Engineer: A lone arginine stands out in the largely hydrophobic site on our target, a ketopantoate reductase N-terminal domain-containing protein from Cyanophyceae.

The target sequence is: MHHTYAILGTGALGGFYGARLQKAGATVHFLLRSDYDHVRQQGLVIDSVDGDFVLPNVHAHQHVGDMPPMDVVVVALN

The starting design, a 77-residue minibinder, is: MIKLIDGLIVIYIKEDIPFPENLFEELKEKAKNADKKGKKLLKEGIKELKEYLKVHYKDAPFFKKLIKQLDEVEKLL

In silico complex, binder last:
């Protein structure tokens, strides 16, 4: 099934799950708070036991109002 | 559908949301038992979810009930 994802709370857990979804071809939008500028400049960096990777371009947003409505909302509660 | 998976709340918007009493009871237990850092993270996550729902899904049939249940969890934080 083909879904679009909003990732709220893009710490390590939210970033990891969102990045895996995007790498697999899903449309993923990330809500980024303190990390917004860093991710826009450097990309989303994933350091995992299964292998490190970088997504150089992600759909980054600072505010939920900037995000489109999505099929699935994922909230990372750590 | 609303699921709690590995510390994630996952909401499938295109489905009717079933009444998730056991899910919200589990989330309330997590809120009660969280340490200070965990409570802060839960507050922030729930705040962001509520804002997302208010912006995009205010008219959805599940909105009022979901917001009310999220408010109950916040009271424990």
């Amino acid at each position: 099934m083909h879904h679009t994802y909003a990732i709220l709370g893009t710490g390590a857990l939210g970033g990891f799950y969102g990045a895996r979804l995007q790498k697999a071809g899903a449309t993923v939008h990330f809500l980024l708070r303190s990390d917004y500028d860093h991710v826009r400049q450097q990309g989303l960096v994933i350091d995992s036991v299964d292998g490190d990777f970088v997504l150089p371009n992600v759909h980054a947003h600072q505010h939920v109002g900037d995000m489109p409505p999505m099929d699935v909302v994922v909230v990372a509660l750590n | 559908m609303i699921k709690l998976i590995d510390g994630l709340i996952v909401i499938y918007i295109k489905e009717d949301i079933p009444f998730p009493e056991n899910l919200f009871e589990e989330l309330k237990e997590k809120a009660k038992n969280a340490d200070k850092k965990g409570k802060k993270l839960l507050k922030e996550g729930i705040k962001e979810l509520k804002e997302y729902l208010k912006v995009h899904y205010k008219d959805a049939p599940f909105f009022k009930k979901l917001i009310k249940q999220l408010d109950e969890v916040e009271k424990l934080l």

How do they fit together?

Analyst: The binder's second strand pairs with the target strand carrying V73 and V75. Its second helix lies alongside, with binder E48 forming a salt bridge to that arginine, target R33. Every structure and binding effect here, however plausible, is computed rather than measured.

Engineer: Does D6->N/E48->K leave binding intact?

Analyst: Yes, predicted binding is essentially untouched. Binder K48 loses the salt bridge to target R33, but still rests against target L31 and adds target L8. Binder position 6, in a loop, only grazes the target either way. Lysine's long hydrocarbon stem may make up for the lost charge pair. The starting design stays.

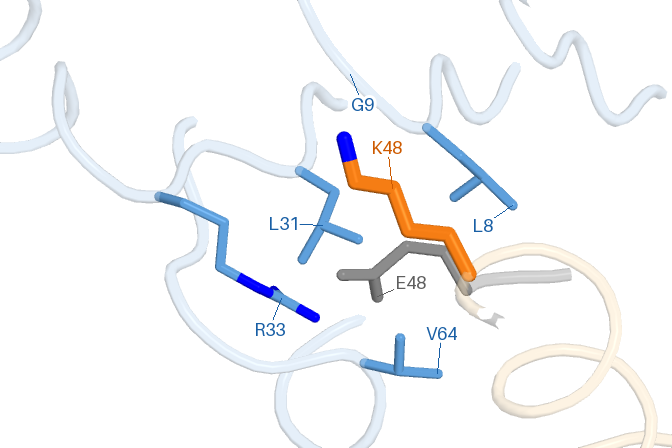
Binder E48->K beside target L8, L31 and R33, with the old side chain gray, the new one orange and target residues blue. Only one of the repeated predictions is pictured each time, with dashes for its possible hydrogen bonds; the text follows the consensus of the predictions, so the two can differ.

Engineer: Does I13->H/L49->W/H56->N bring about stronger binding than the starting design?

Analyst: No, predicted binding weakens, so the mutant is set aside. Beforehand, binder I13 touches target D71 and V73, binder L49 meets target V75, and binder H56 lies against target P68 and P69. The mutant cannot be placed reliably, so its contacts offer no explanation.

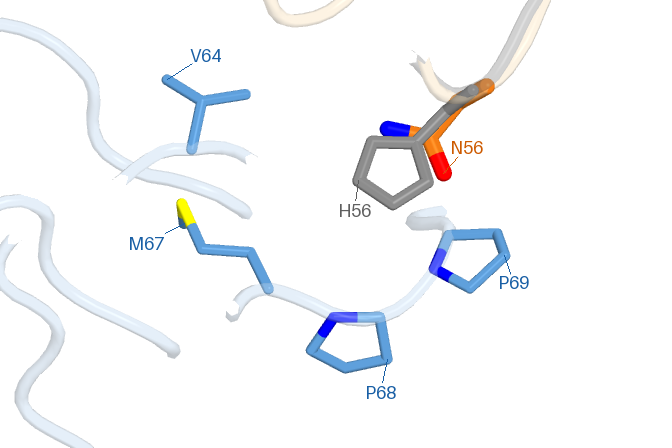
Binder H56->N with target V64, M67, P68 and P69.

Engineer: So if I introduce I11->K/V55->N, does binding go down?

Analyst: Yes, it drops sharply in the prediction. Binder I11 forms a backbone hydrogen bond with target V73, while binder V55 just brushes target V64 and G65. No dependable arrangement emerges for the mutant. A charge beside the hydrophobic target strand may be costly, though neither swap is isolated.

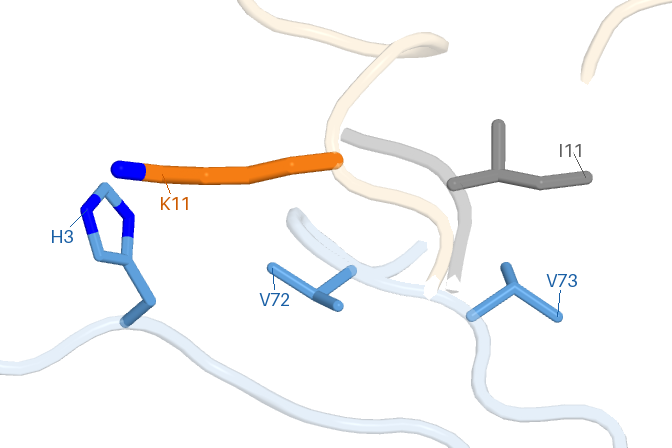
Binder I11->K with target H3, V72 and V73.

Engineer: My colleague thinks L8->M/E21->K binds more poorly than the starting design. Is that true?

Analyst: No, it is predicted to bind more strongly, and becomes the best design so far. On the binder's strand, M8 covers the same patch as the leucine: target L13, Y17, V74 and A76. Binder loop position 21 makes no lasting contact either way. Binder E48 gains a hydrogen bond to the backbone of target G9, while binder H56 loses one to target V64. Flexible methionine may fit the patch better, but the two swaps share the credit.

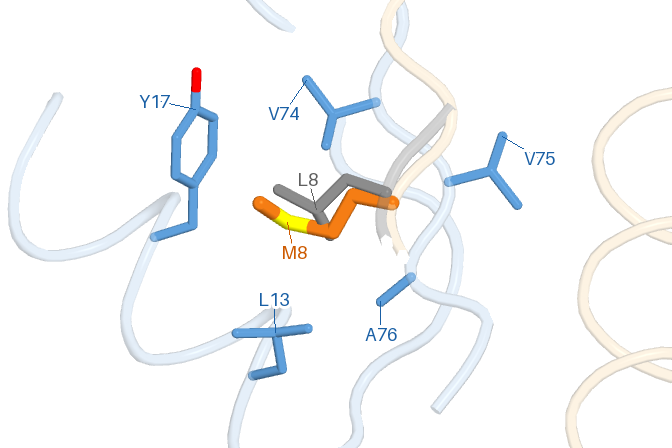
Binder L8->M with target L13, Y17, V74 and A76.

Engineer: Can I order M8->V/H56->F on that design without worrying about losing binding?

Analyst: No, binding is expected to drop. Binder V8 keeps only target L13, probably being too short to span the patch. On the second helix, F56 touches target V64, P68 and P69, but cannot make histidine's hydrogen bond to the backbone of target M67. Either loss could matter.

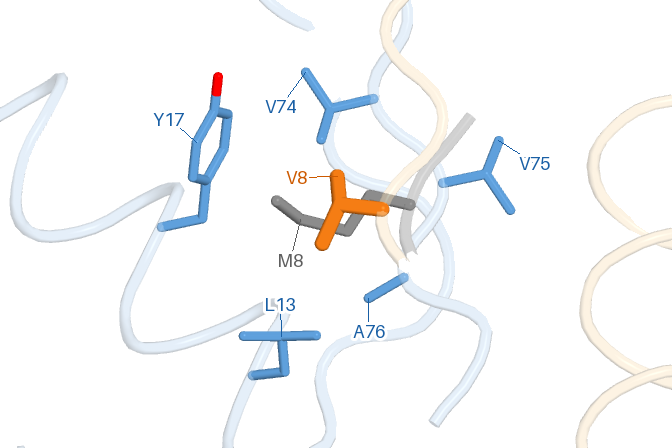
Binder M8->V with target L13, Y17, V74 and A76.

Engineer: Does I11->M/Y12->D/L42->M leave binding intact?

Analyst: Yes, and it improves the predicted binding, so all three swaps carry forward. On the binder's strand, M11 keeps the backbone bond to target V73, and D12 touches target V72 as the tyrosine does. On its second helix, M42 only skims target L77, where leucine makes fuller contact. These contacts do not explain the gain.

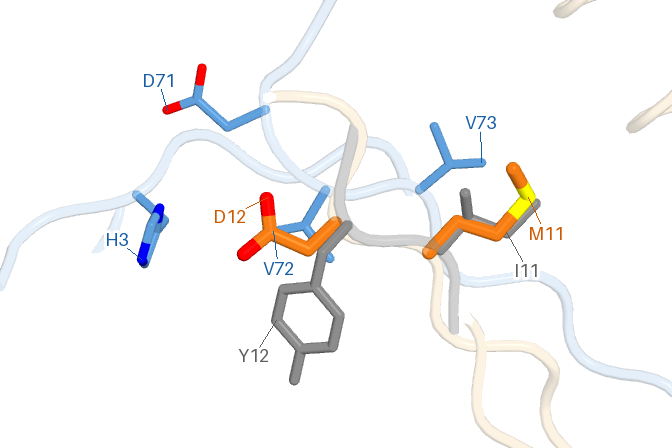
Binder I11->M/Y12->D with target H3, D71, V72 and V73.

Engineer: Does M8->V/I9->A/V55->L give stronger binding than the best design so far?

Analyst: No, modelled binding weakens greatly. Binder V8 loses target Y17 and A76, and binder A9 keeps its backbone bond to target V75 but no longer reaches target L77. Binder L55 settles against target G65. Shrinking two neighboring side chains plausibly removes too much hydrophobic contact, even with the strands still paired.

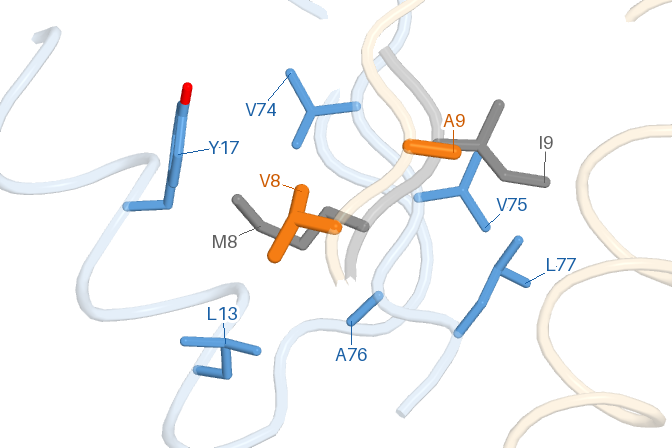
Binder M8->V/I9->A with target L13, Y17 and V74 through L77.

Engineer: If I introduce I9->V/Y57->M, does binding go down?

Analyst: Yes, computed binding drops. Binder V9 keeps both the backbone bond to target V75 and the contact with target L77, although it is a carbon smaller. In the binder's loop, Y57 hydrogen-bonds to the backbone of target M70, whereas M57 makes no lasting contact. The cost cannot be assigned to either swap alone.

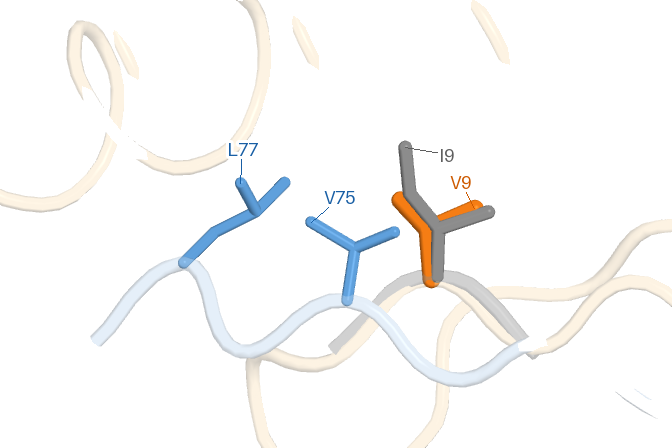
Binder I9->V with target V75 and L77.

Engineer: My colleague expects G7->A/M8->L/I9->L to bind more poorly than the best design so far. What is your opinion?

Analyst: The prediction agrees with your colleague. Binder A7 loses the backbone hydrogen bond that glycine makes with target L77, while the two new leucines keep their predecessors' partners. Glycine may allow a backbone shape that suits the entry to the strand, though a poorer fit of either leucine could contribute.

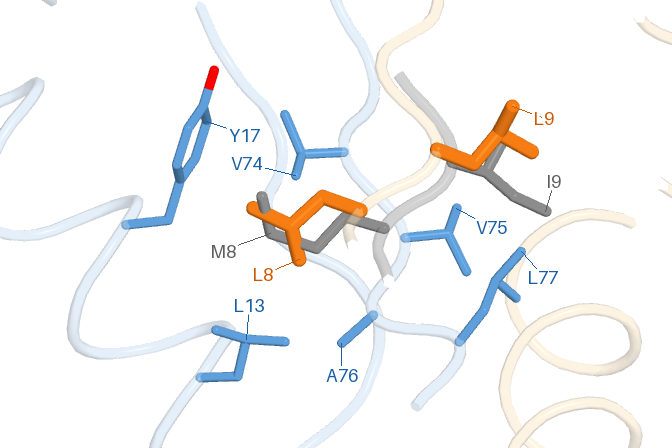
Binder M8->L/I9->L with target L13, Y17 and V74 through L77.

Engineer: Can I order L41->I/I46->F without worrying about losing binding?

Analyst: Yes, binding is predicted to improve, and this becomes the best design so far. Both swaps sit on the binder's second helix. I41 keeps target N78 and adds target L77, and F46 presses against L77, which the old isoleucine hardly reaches. Binder K30 also closes onto that leucine. Enclosing it more fully probably explains the pair's benefit.

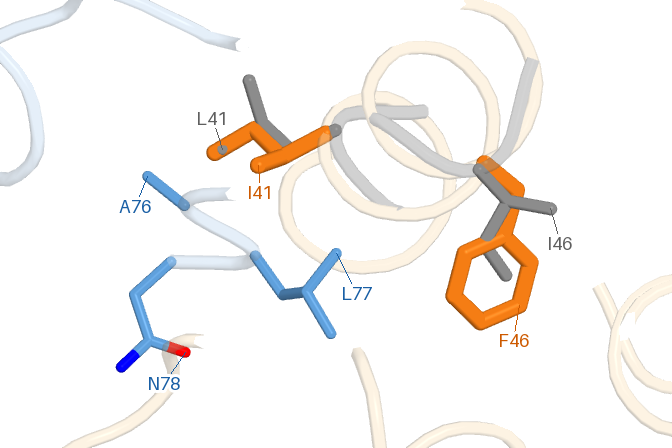
Binder L41->I/I46->F with target A76, L77 and N78.

Engineer: Does M8->Y/V55->A/Y57->W leave binding intact?

Analyst: No, it impairs predicted binding. Binder Y8 retains target Y17, V74 and A76 but loses L13, perhaps because a rigid ring adapts less well than methionine. Binder A55 scarcely reaches target V64, which the valine rests against, and binder W57 loses the hydrogen bond to target M70. Any of these could contribute.

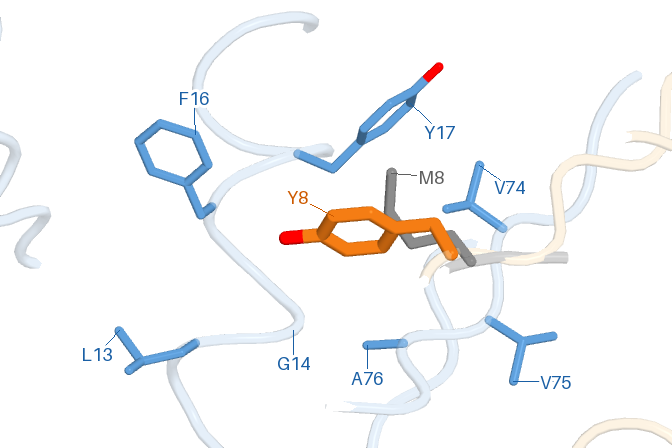
Binder M8->Y with target L13, Y17, V74 and A76.

Engineer: Does I13->P/F62->W bring about stronger binding than the best design so far?

Analyst: No, predicted binding about matches it, and the swaps are not kept. Binder P13 still touches target V73, but the backbone bond to target D71 disappears, consistent with proline lacking an amide hydrogen. Binder Y57 also loses its bond to target M70. A new salt bridge from binder K14 to target D71 may compensate. Position 62, on the binder's third helix, has no stable target contact either way.

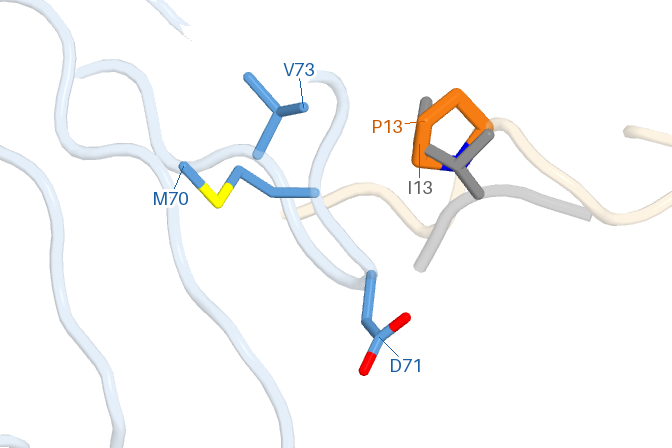
Binder I13->P with target M70, D71 and V73.

Engineer: So if I introduce F19->I/E29->K/E48->D, does binding go down?

Analyst: No, it holds steady in the prediction. Binder D48 keeps the salt bridge to target R33 and the contacts with target L8 and L31. It loses the hydrogen bond to target G9, which therefore seems dispensable. Binder positions 19, in a loop, and 29, on the first helix, have no regular target partner before or after. The best design so far stays.

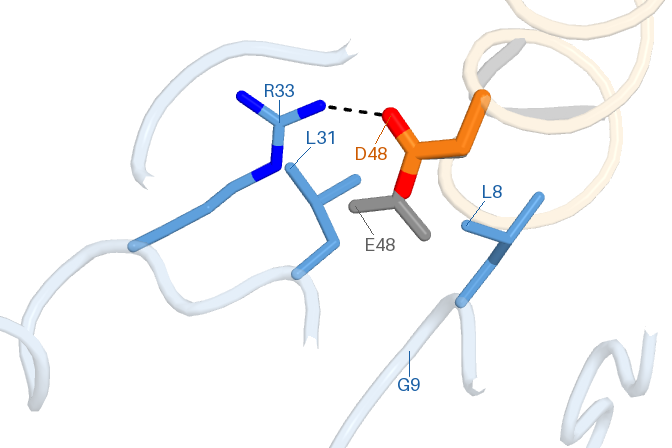
Binder E48->D with target L8, G9, L31 and R33.

Engineer: Is it true, as my colleague thinks, that I13->P/K47->E binds more poorly than the best design so far?

Analyst: No, computed binding is comparable, and neither swap carries forward. Here binder P13 only grazes target M70 and D71, giving up isoleucine's backbone bond and close contacts. Binder position 47, on the second helix, engages the target in neither form. This suggests that the contacts at binder position 13 contribute little.

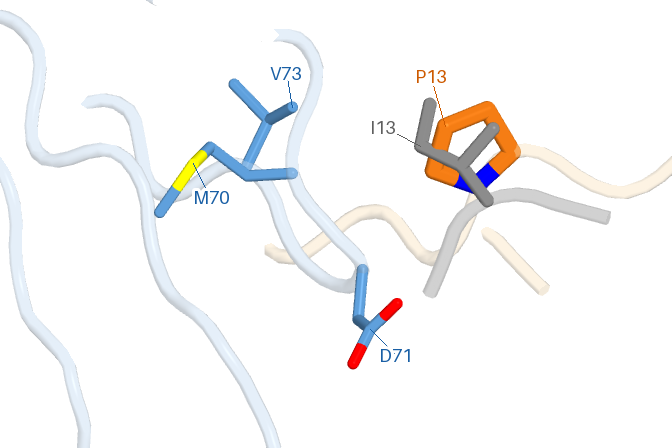
Binder I13->P beside target M70, D71 and V73.

Engineer: Can I order I9->K/M11->I without fear of losing binding?

Analyst: No, binding is expected to fall steeply. Both binder positions lose their hold, including the backbone bonds to target V75 and V73. Isoleucine at position 11 pairs normally in the starting design, so the likelier cause is lysine, whose charge would sit against hydrophobic target V75 and L77.

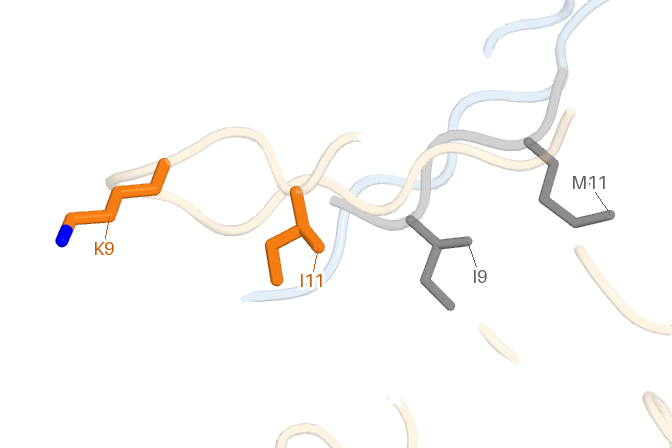
Binder I9->K/M11->I, with the old binder laid onto the new pose.

Engineer: Does L27->Y/E48->T leave binding intact?

Analyst: No, it severely impairs modelled binding. Binder T48 keeps target L8 but loses L31, G9 and R33. On the binder's first helix, Y27 leans on target L77, which leucine only brushes, and binder K30 loses target L77 and N78. Since lysine at position 48 is tolerated earlier, the missing salt bridge alone is an unlikely explanation. Threonine's short, branched shape or crowding by tyrosine may matter more.

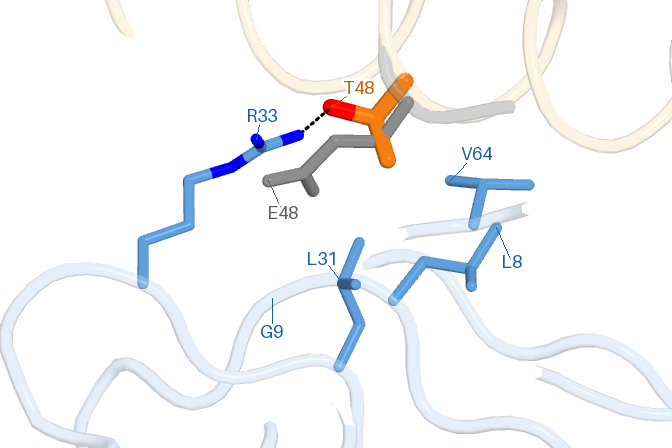
Binder E48->T with target L8, G9, L31 and R33.

Engineer: Does L4->I/M8->Q/L49->P give stronger binding than the best design so far?

Analyst: No, predicted binding is far weaker. Binder Q8 hydrogen-bonds to the backbone of target L13, but loses target A76 and puts a polar group in the hydrophobic patch. Binder P49 keeps target L8 and V75, yet proline may distort its helix. On the binder's first strand, I4 loses a faint contact with target L77, and binder G7 and K30 also lose their grip on L77. No single swap is isolated.

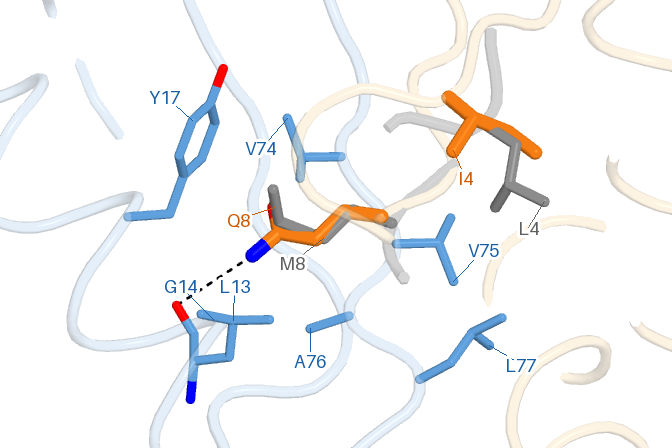
Binder M8->Q/L4->I with target L13, Y17, V74, A76 and L77.

Engineer: Which design comes out best overall?

Analyst: The one carrying L8->M/I11->M/Y12->D/E21->K/L41->I/L42->M/I46->F. It is predicted to bind far better than the start, with a confidently modelled interface.

Its sequence is: MIKLIDGMIVMDIKEDIPFPKNLFEELKEKAKNADKKGKKIMKEGFKELKEYLKVHYKDAPFFKKLIKQLDEVEKLL

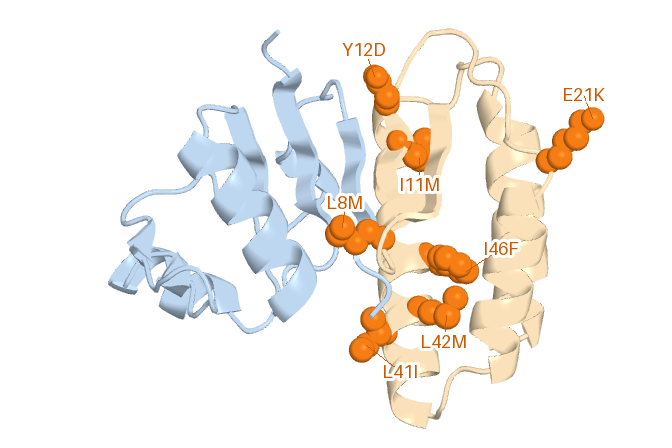
The final complex, with the target pale blue, the binder pale orange and side chains that differ from the start as orange spheres.

Engineer: What does this target want from a binder?

Analyst: The predictions favor a paired strand flanked by hydrophobic contacts. Binder G7, I9 and M11 make backbone bonds to target L77, V75 and V73. Position 8 appears to suit a long, flexible, nonpolar side chain spanning target L13, Y17, V74 and A76, and position 9 an isoleucine. Binder I41 and F46, favored as a pair, join K30 around target L77.

Further along the binder's second helix, position 48 seems to need a side chain that reaches target L31, with either charge tolerated. Binder L49 and the unvaried Y52 cover hydrophobic surface, while binder H56 and Y57 hydrogen-bond to the backbone of a target loop. Binder position 13 tolerates proline.

The predictions disfavor mutants that shrink binder positions 8 and 9, put lysine at 9 or 11, or introduce proline at 49, as well as the pairing of tyrosine at 27 with threonine at 48. Because those swaps all come with others, each individual warning is an inference.